The target is GDSL esterase/lipase 7 from Mesangiospermae.

Target sequence: MPVDSLKHIIDHALYKLGARKMLLVGIGPLGCIPSQLSINNSTGACVERINELVMAFNKRLVPVMLELNSTLPGSFFVYENTYDSFYDIIKNPSKYGFTKNNQACCGNGRFGGAVSCLPLQTPCSDRDRYIFWDSFHPTQAANAVIARKCYSPSSTDCFPISASQLAKL

Starting minibinder sequence: GDDPWERAIALALERSSEHLARGDDEPSVEAFRIGDANFLVVPIPPPVGIVPIIIELDRDDRYEVRDRVREEVLRLFAES

All structures and binding effects described here, however plausible, are computed rather than measured.

## Trial 1

Q: Binder Glu6 touches target Ala147, Arg148 and Tyr151, Val48 grazes the target, and Ile55 contacts target Leu14, Ala19 and Met22. How do E6A, V48P and I55L fare?

A: The design ranks lower than the start, which remains the parent, the design on which substitutions are made. Pro48 meets target Ile27, Val54 and Phe57, but Ala6 keeps only target Tyr151, and Leu55 loses target Met22. These losses may outweigh the gain.

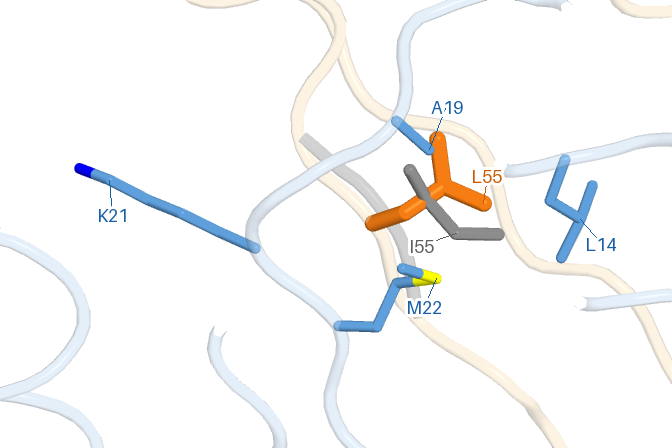
I55L, with the old side chain gray, the new one orange, and target Leu14, Ala19, Lys21 and Met22 blue. In every panel, a dashed line is a polar contact in that particular model; some don't hold up in repeat predictions, and the text doesn't count them.

## Trial 2

Q: Binder Glu6 sits against target Ala147, Arg148 and Tyr151, Leu13 against target Asn143 and Ile146, and Pro52 against target Val25. What follows from E6D, L13F and P52E?

A: It ranks lower. Phe13 adds target Val25 and Thr82, and Glu52 preserves proline's contacts, but the shorter Asp6 reaches only target Tyr151. That reduced reach, or a charge beside a hydrophobic valine, could be the cost.

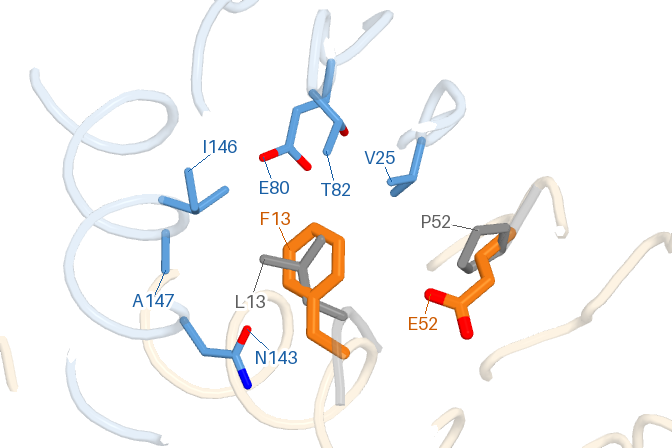
L13F and P52E near target Val25, Thr82, Asn143 and Ile146.

## Trial 3

Q: Binder Glu18 grazes target His137, Pro46 touches target Pro2 and Phe57, and Ile54 lies on target Leu23 and Val25. What do E18F, P46M and I54V do?

A: This design ranks higher and becomes the parent. Phe18 enters a hydrophobic patch including target Leu30, Ile33, Phe86 and Phe132. Met46 keeps proline's partners, while Val54 loses target Val25 but retains its backbone hydrogen bond to target Leu23. More nonpolar burial may help, though no substitution is isolated.

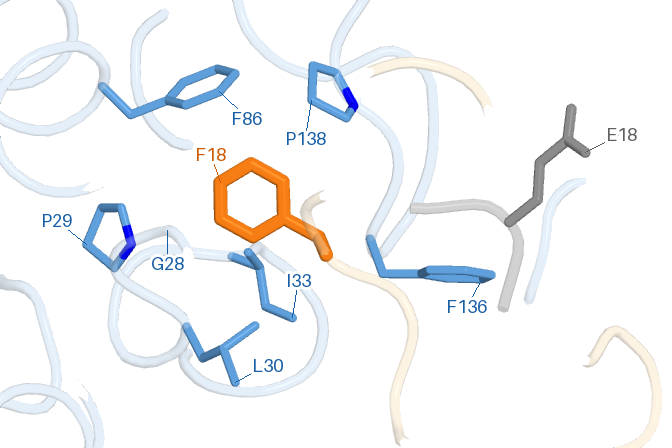
E18F among target Leu30, Ile33, Phe86 and Pro138, with the old binder laid onto the new pose.

## Trial 4

Q: Binder Met46 contacts target Pro2 and Phe57. In the binder's second helix, Arg68 and Val69 touch target Leu17 and Leu14, respectively. How do M46S, R68L and V69K compare?

A: Together they rank lower. Leu68 still meets target Leu17, but Ser46 loses target Pro2 and Lys69 finds no stable partner. Polar side chains probably suit these hydrophobic surfaces poorly.

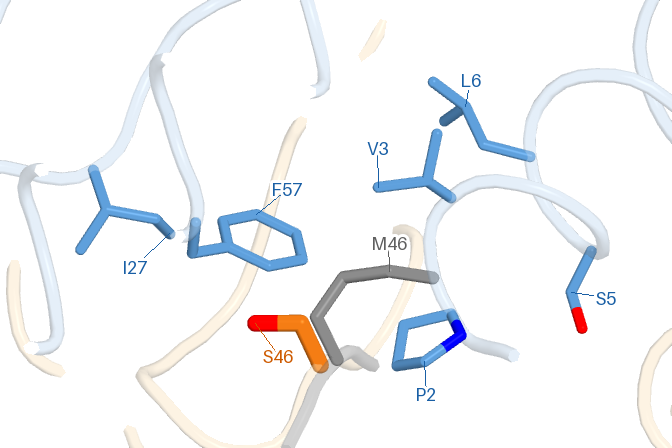
M46S near target Pro2, Leu6 and Phe57.

## Trial 5

Q: Binder Glu6 forms a salt bridge with target Arg148, Leu13 touches target Asn143 and Ile146, and Ile44 rests on target Leu6 and Ile9. What about E6V, L13W and I44T?

A: The ranking is about the same, so the parent stays. Trp13 hydrogen-bonds to target Asn143 and adds target Val25, Thr82, Phe86 and Pro138. Val6 gives up the salt bridge, and Thr44 scarcely reaches the old partners. Gains and losses may cancel.

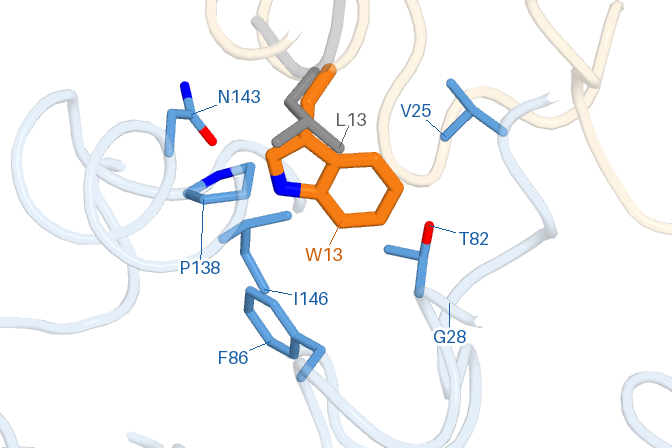
L13W among target Val25, Thr82, Phe86, Pro138 and Asn143.

## Trial 6

Q: Binder Leu13 meets target Asn143 and Ile146, Met46 meets target Pro2 and Phe57, and Glu56 pairs backbones with target Lys21. Where do L13Y, M46I and E56D rank?

A: Lower than the parent. Tyr13 hydrogen-bonds to target Glu80, Ile46 adds target Ile27, and Asp56 keeps the pairing. Binder Phe18 loses target Gly28, Pro29 and Leu30, but the contacts offer no clear explanation.

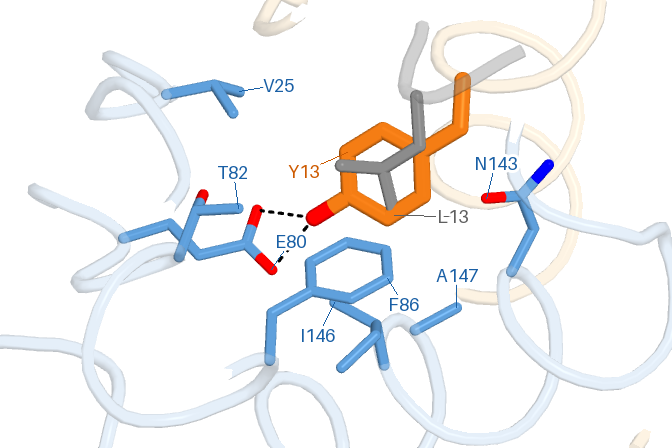
L13Y near target Val25, Glu80, Asn143 and Ile146.

## Trial 7

Q: Binder Trp5 spans target Lys21, Leu23, Leu166 and Ala167, Gly49 brushes target Ile27, and Ile55 touches target Leu14, Ala19 and Met22. What happens with W5V, G49I and I55Y?

A: The result ranks far lower. Val5 contacts only target Tyr151, Ile49 meets target Ile27 and Phe57, and Tyr55 keeps isoleucine's partners. Losing tryptophan's broad ring is a plausible cause, although the bulky tyrosine could contribute.

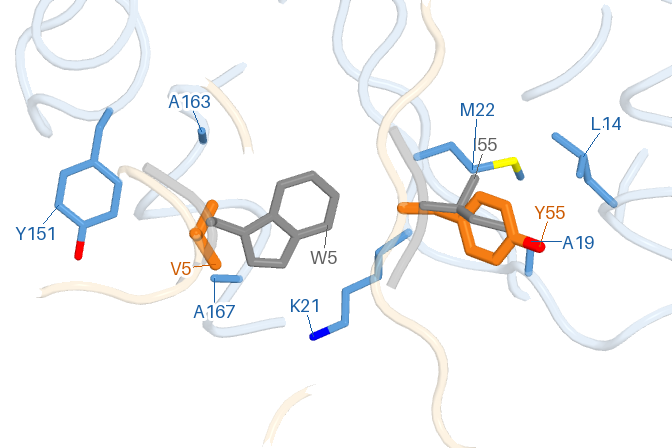
W5V and I55Y with target Leu14, Ala19, Met22, Tyr151 and Ala167.

## Trial 8

Q: Binder Phe18 occupies the patch around target Ile33, Val54 pairs with target Leu23, and Ile55 contacts target Leu14, Ala19 and Met22. How do F18E, V54I and I55V fare?

A: They rank about level with the parent, which is kept. Glu18 leaves the patch, Ile54 regains target Val25, Val55 keeps all three partners, and binder Ser17 engages target His137. Phenylalanine's many contacts therefore seem dispensable. Only P46M and I55V separate this design from the start, hinting that Met46 matters.

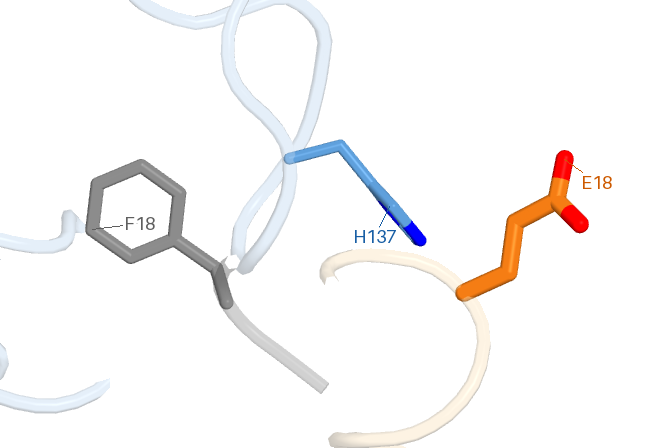
F18E beside target His137, with the old binder laid onto the new pose.

## Trial 9

Q: Binder Phe18 lies in that same hydrophobic patch, while binder Glu71 and Phe77 have no consistent target partners. What comes of F18D, E71D and F77Y?

A: The design ranks higher, and all three substitutions pass into the new parent. Asp18 hydrogen-bonds to target His137, and Tyr77 rests on target Met1 and Ile9. Binder Ser17 and Leu20 also gain target His137 and Phe136, respectively. A specific polar bond and added aromatic packing may both help.

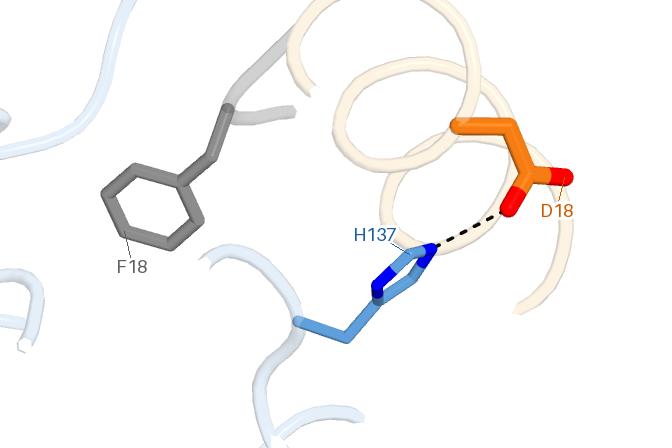
F18D beside target His137, with the old binder laid onto the new pose.

## Trial 10

Q: Binder Glu14 skims target His137 and Asn143, while binder Pro52 and Val54 pair backbones with target Val25 and Leu23. What is the effect of E14H, P52W and V54M?

A: This combination ranks far lower. His14 touches target His137 and both backbone bonds survive, but binder Trp5 and Ile53 lose target Leu23 and Leu24, respectively. Larger side chains may disturb packing around the paired strands.

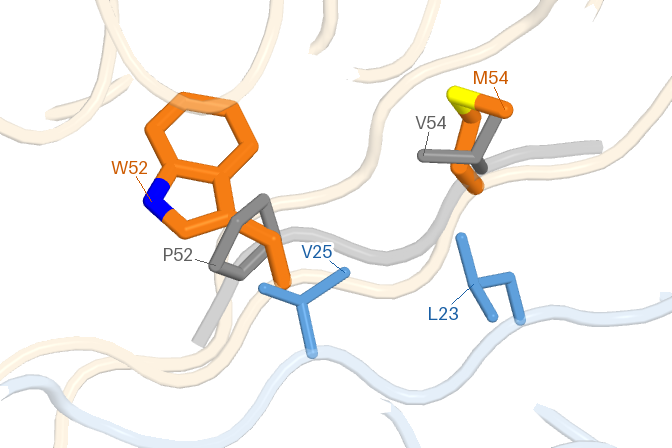
V54M and P52W opposite target Leu23 and Val25.

## Trial 11

Q: Binder Met46 touches target Met1, Leu6 and Phe57, Val54 lies on target Leu23, and Tyr77 meets target Met1 and Ile9. How do M46L, V54L and Y77V compare?

A: They rank far lower. Leu46 loses target Leu6, and Val77 loses target Ile9, suggesting poorer coverage of the target's N-terminal helix. Leu54 keeps its contacts, though leucine generally favors strands less than valine does.

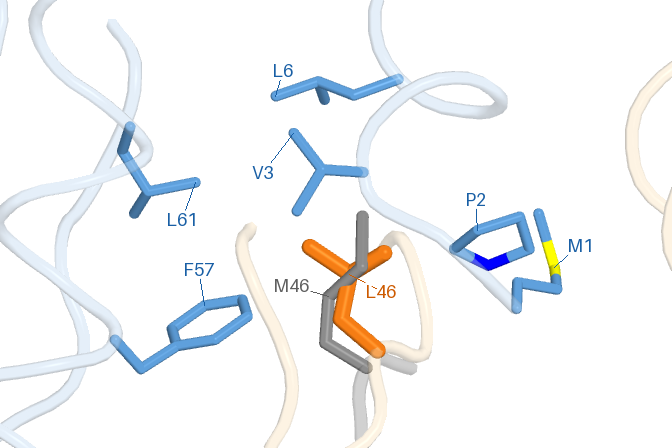
M46L near target Met1, Leu6 and Phe57.

## Trial 12

Q: Binder Leu13 contacts target Asn143 and Ile146, Val51 sits among target Leu24, Ile27 and Phe57, and Val69 touches target Leu17. What do L13A, V51Y and V69A bring?

A: A far lower rank. Ala13 loses target Ile146, and Ala69 hardly reaches the target. Tyr51 hydrogen-bonds to target Asn58 but leaves target Leu24 and Phe57. The new bonds apparently cannot offset the lost hydrophobic packing.

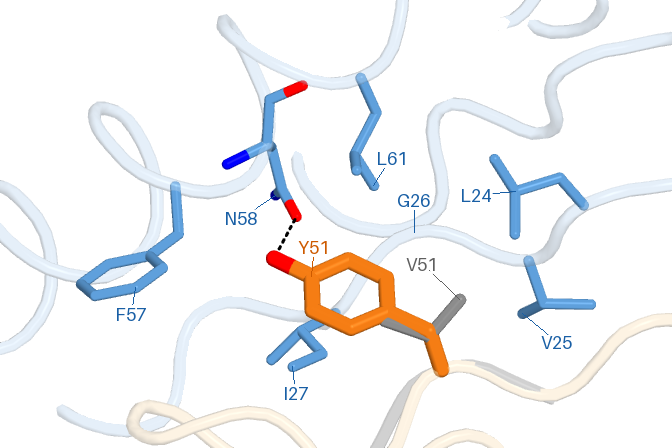
V51Y among target Leu24, Ile27, Phe57, Asn58 and Leu61.

## Trial 13

Q: Binder Asp3 hydrogen-bonds to target Tyr151, Leu13 touches target Asn143 and Ile146, and Val48 meets target Val54 and Phe57. What happens with D3V, L13M and V48L?

A: The design ranks far lower. Met13 keeps the same partners and Leu48 adds target Leu53, but Val3 cannot make aspartate's hydrogen bond. That loss may contribute, though it hardly explains so large a drop.

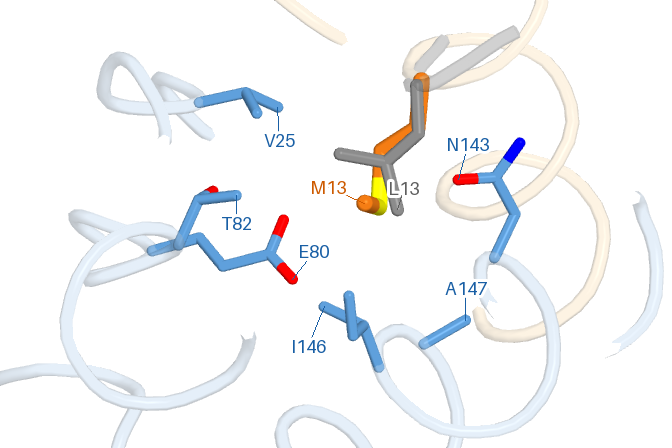
L13M near target Val25, Asn143 and Ile146.

## Trial 14

Q: Binder Ala21 touches target Phe136, Ile53 contacts target Ile10, Leu14 and Leu24, and Leu76 covers target His8, Ile9, His12 and Ala13. Where do A21F, I53V and L76D rank?

A: They come out lower. Phe21 adds target Ile33, but Val53 loses target Ile10. Asp76 hydrogen-bonds to target Ser5 while retaining only target Ile9 of leucine's partners. Thinner nonpolar packing along this target helix is a likely cost.

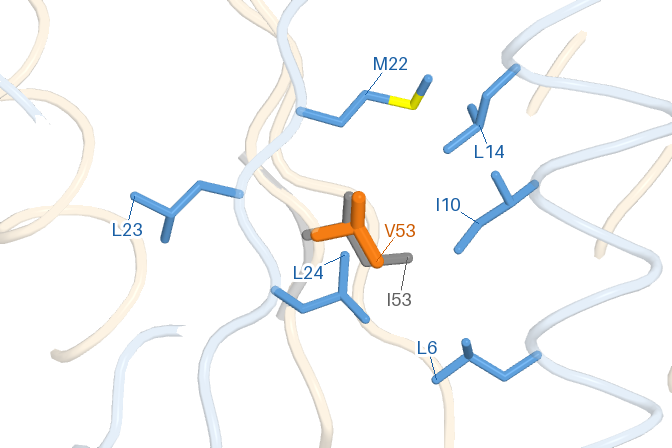
I53V among target Leu6, Ile10, Leu14 and Leu24.

## Trial 15

Q: Binder Leu20, Pro52 and Val73 touch target Phe136, Val25 and Ile9, respectively. How do L20I, P52I and V73I fare?

A: The variant ranks lower, although each isoleucine keeps its predecessor's partner. Binder Val69 and Glu72 lose target Leu17, and binder Leu76 loses target His12, so the binder's second helix may sit less snugly.

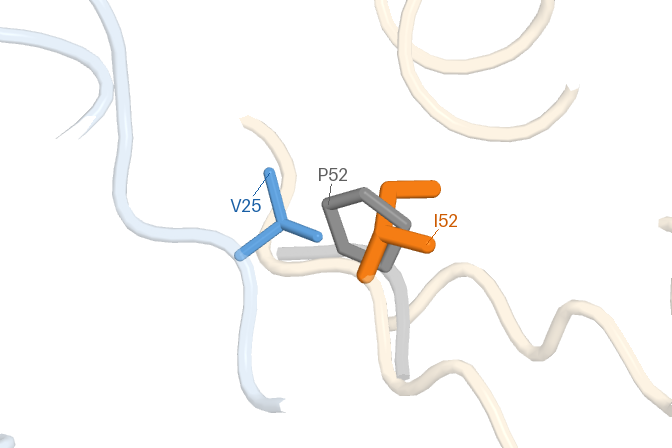
P52I beside target Val25.

## Trial 16

Q: Binder Glu6 makes a salt bridge to target Arg148, Ser17 touches target His137, and Val73 meets target Ile9. What follows from E6N, S17G and V73F?

A: It ranks lower. Asn6 trades the salt bridge for a hydrogen bond to the backbone of target Arg148. Gly17 bonds through its backbone to target His137, and Phe73 stays on target Ile9. The missing charge and glycine's tendency to loosen helices could both count.

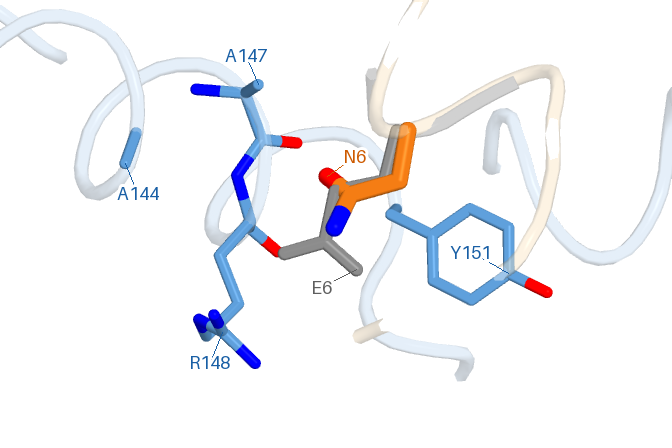
E6N near target Ala147, Arg148 and Tyr151.

## Trial 17

Q: Binder Asp3 hydrogen-bonds to target Tyr151, Ala10 grazes target Asn143 and Ala147, and Pro52 pairs with target Val25. What do D3M, A10I and P52K do?

A: Together they rank lower. Met3 touches target Tyr151 without the hydrogen bond, Ile10 meets target Ala144 and Ala147, and Lys52 keeps the pairing. Binder Ser17, Asp18 and Leu20 lose their contacts with target His137 and Phe136, perhaps because the bulkier Ile10 shifts the helix.

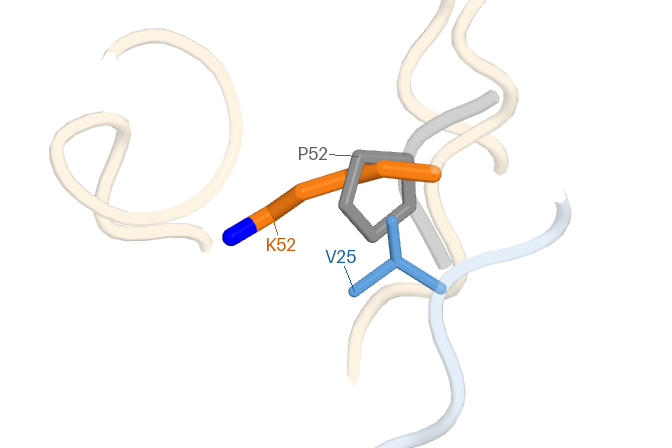
P52K beside target Val25.

## The final design

The best design comes from trial 9. It carries E18D, P46M, I54V, E71D and F77Y, ranks far higher than the start, and has a confidently predicted interface.

Final sequence: GDDPWERAIALALERSSDHLARGDDEPSVEAFRIGDANFLVVPIPMPVGIVPIVIELDRDDRYEVRDRVRDEVLRLYAES

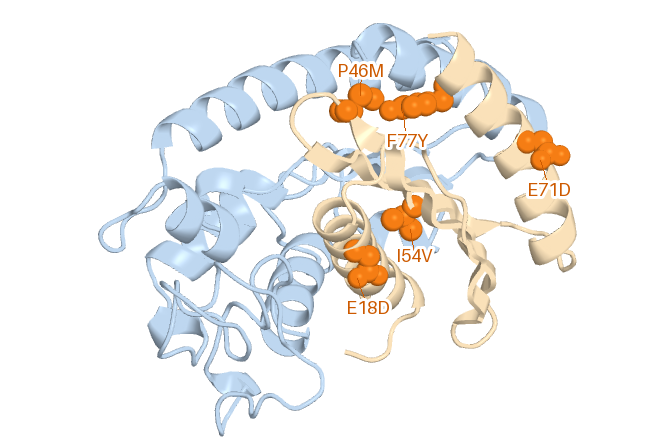
The final complex, with the target pale blue, the binder pale orange, and side chains that differ from the start as orange spheres.

## What the target wants

Because substitutions come in groups, single-position preferences are inferences. The predictions favor a binder strand whose positions 52, 54 and 56 pair backbones with target Val25, Leu23 and Lys21. That strand does best with Pro52 and with β-branched hydrophobic residues: Val51, Ile53, and valine or isoleucine at 54 and 55. Around it, binder Met46, Val69, Val73, Leu76 and Tyr77 cover the target's largely nonpolar N-terminal stretch.

Along the binder's first helix, the predictions favor Trp5 against target Leu23 and Leu166, and Leu13 against target Ile146, with tryptophan apparently tolerated at 13. Acidic binder residues supply the polar links: Asp3 to target Tyr151, Glu6 to target Arg148, and Asp18 to target His137.

The predictions argue against replacing binder Pro52, crowding its strand with large side chains, or putting small or polar residues at binder positions 5, 46, 69 and 76. Extra contacts at one position are no guarantee of stronger predicted binding, especially when packing is lost elsewhere.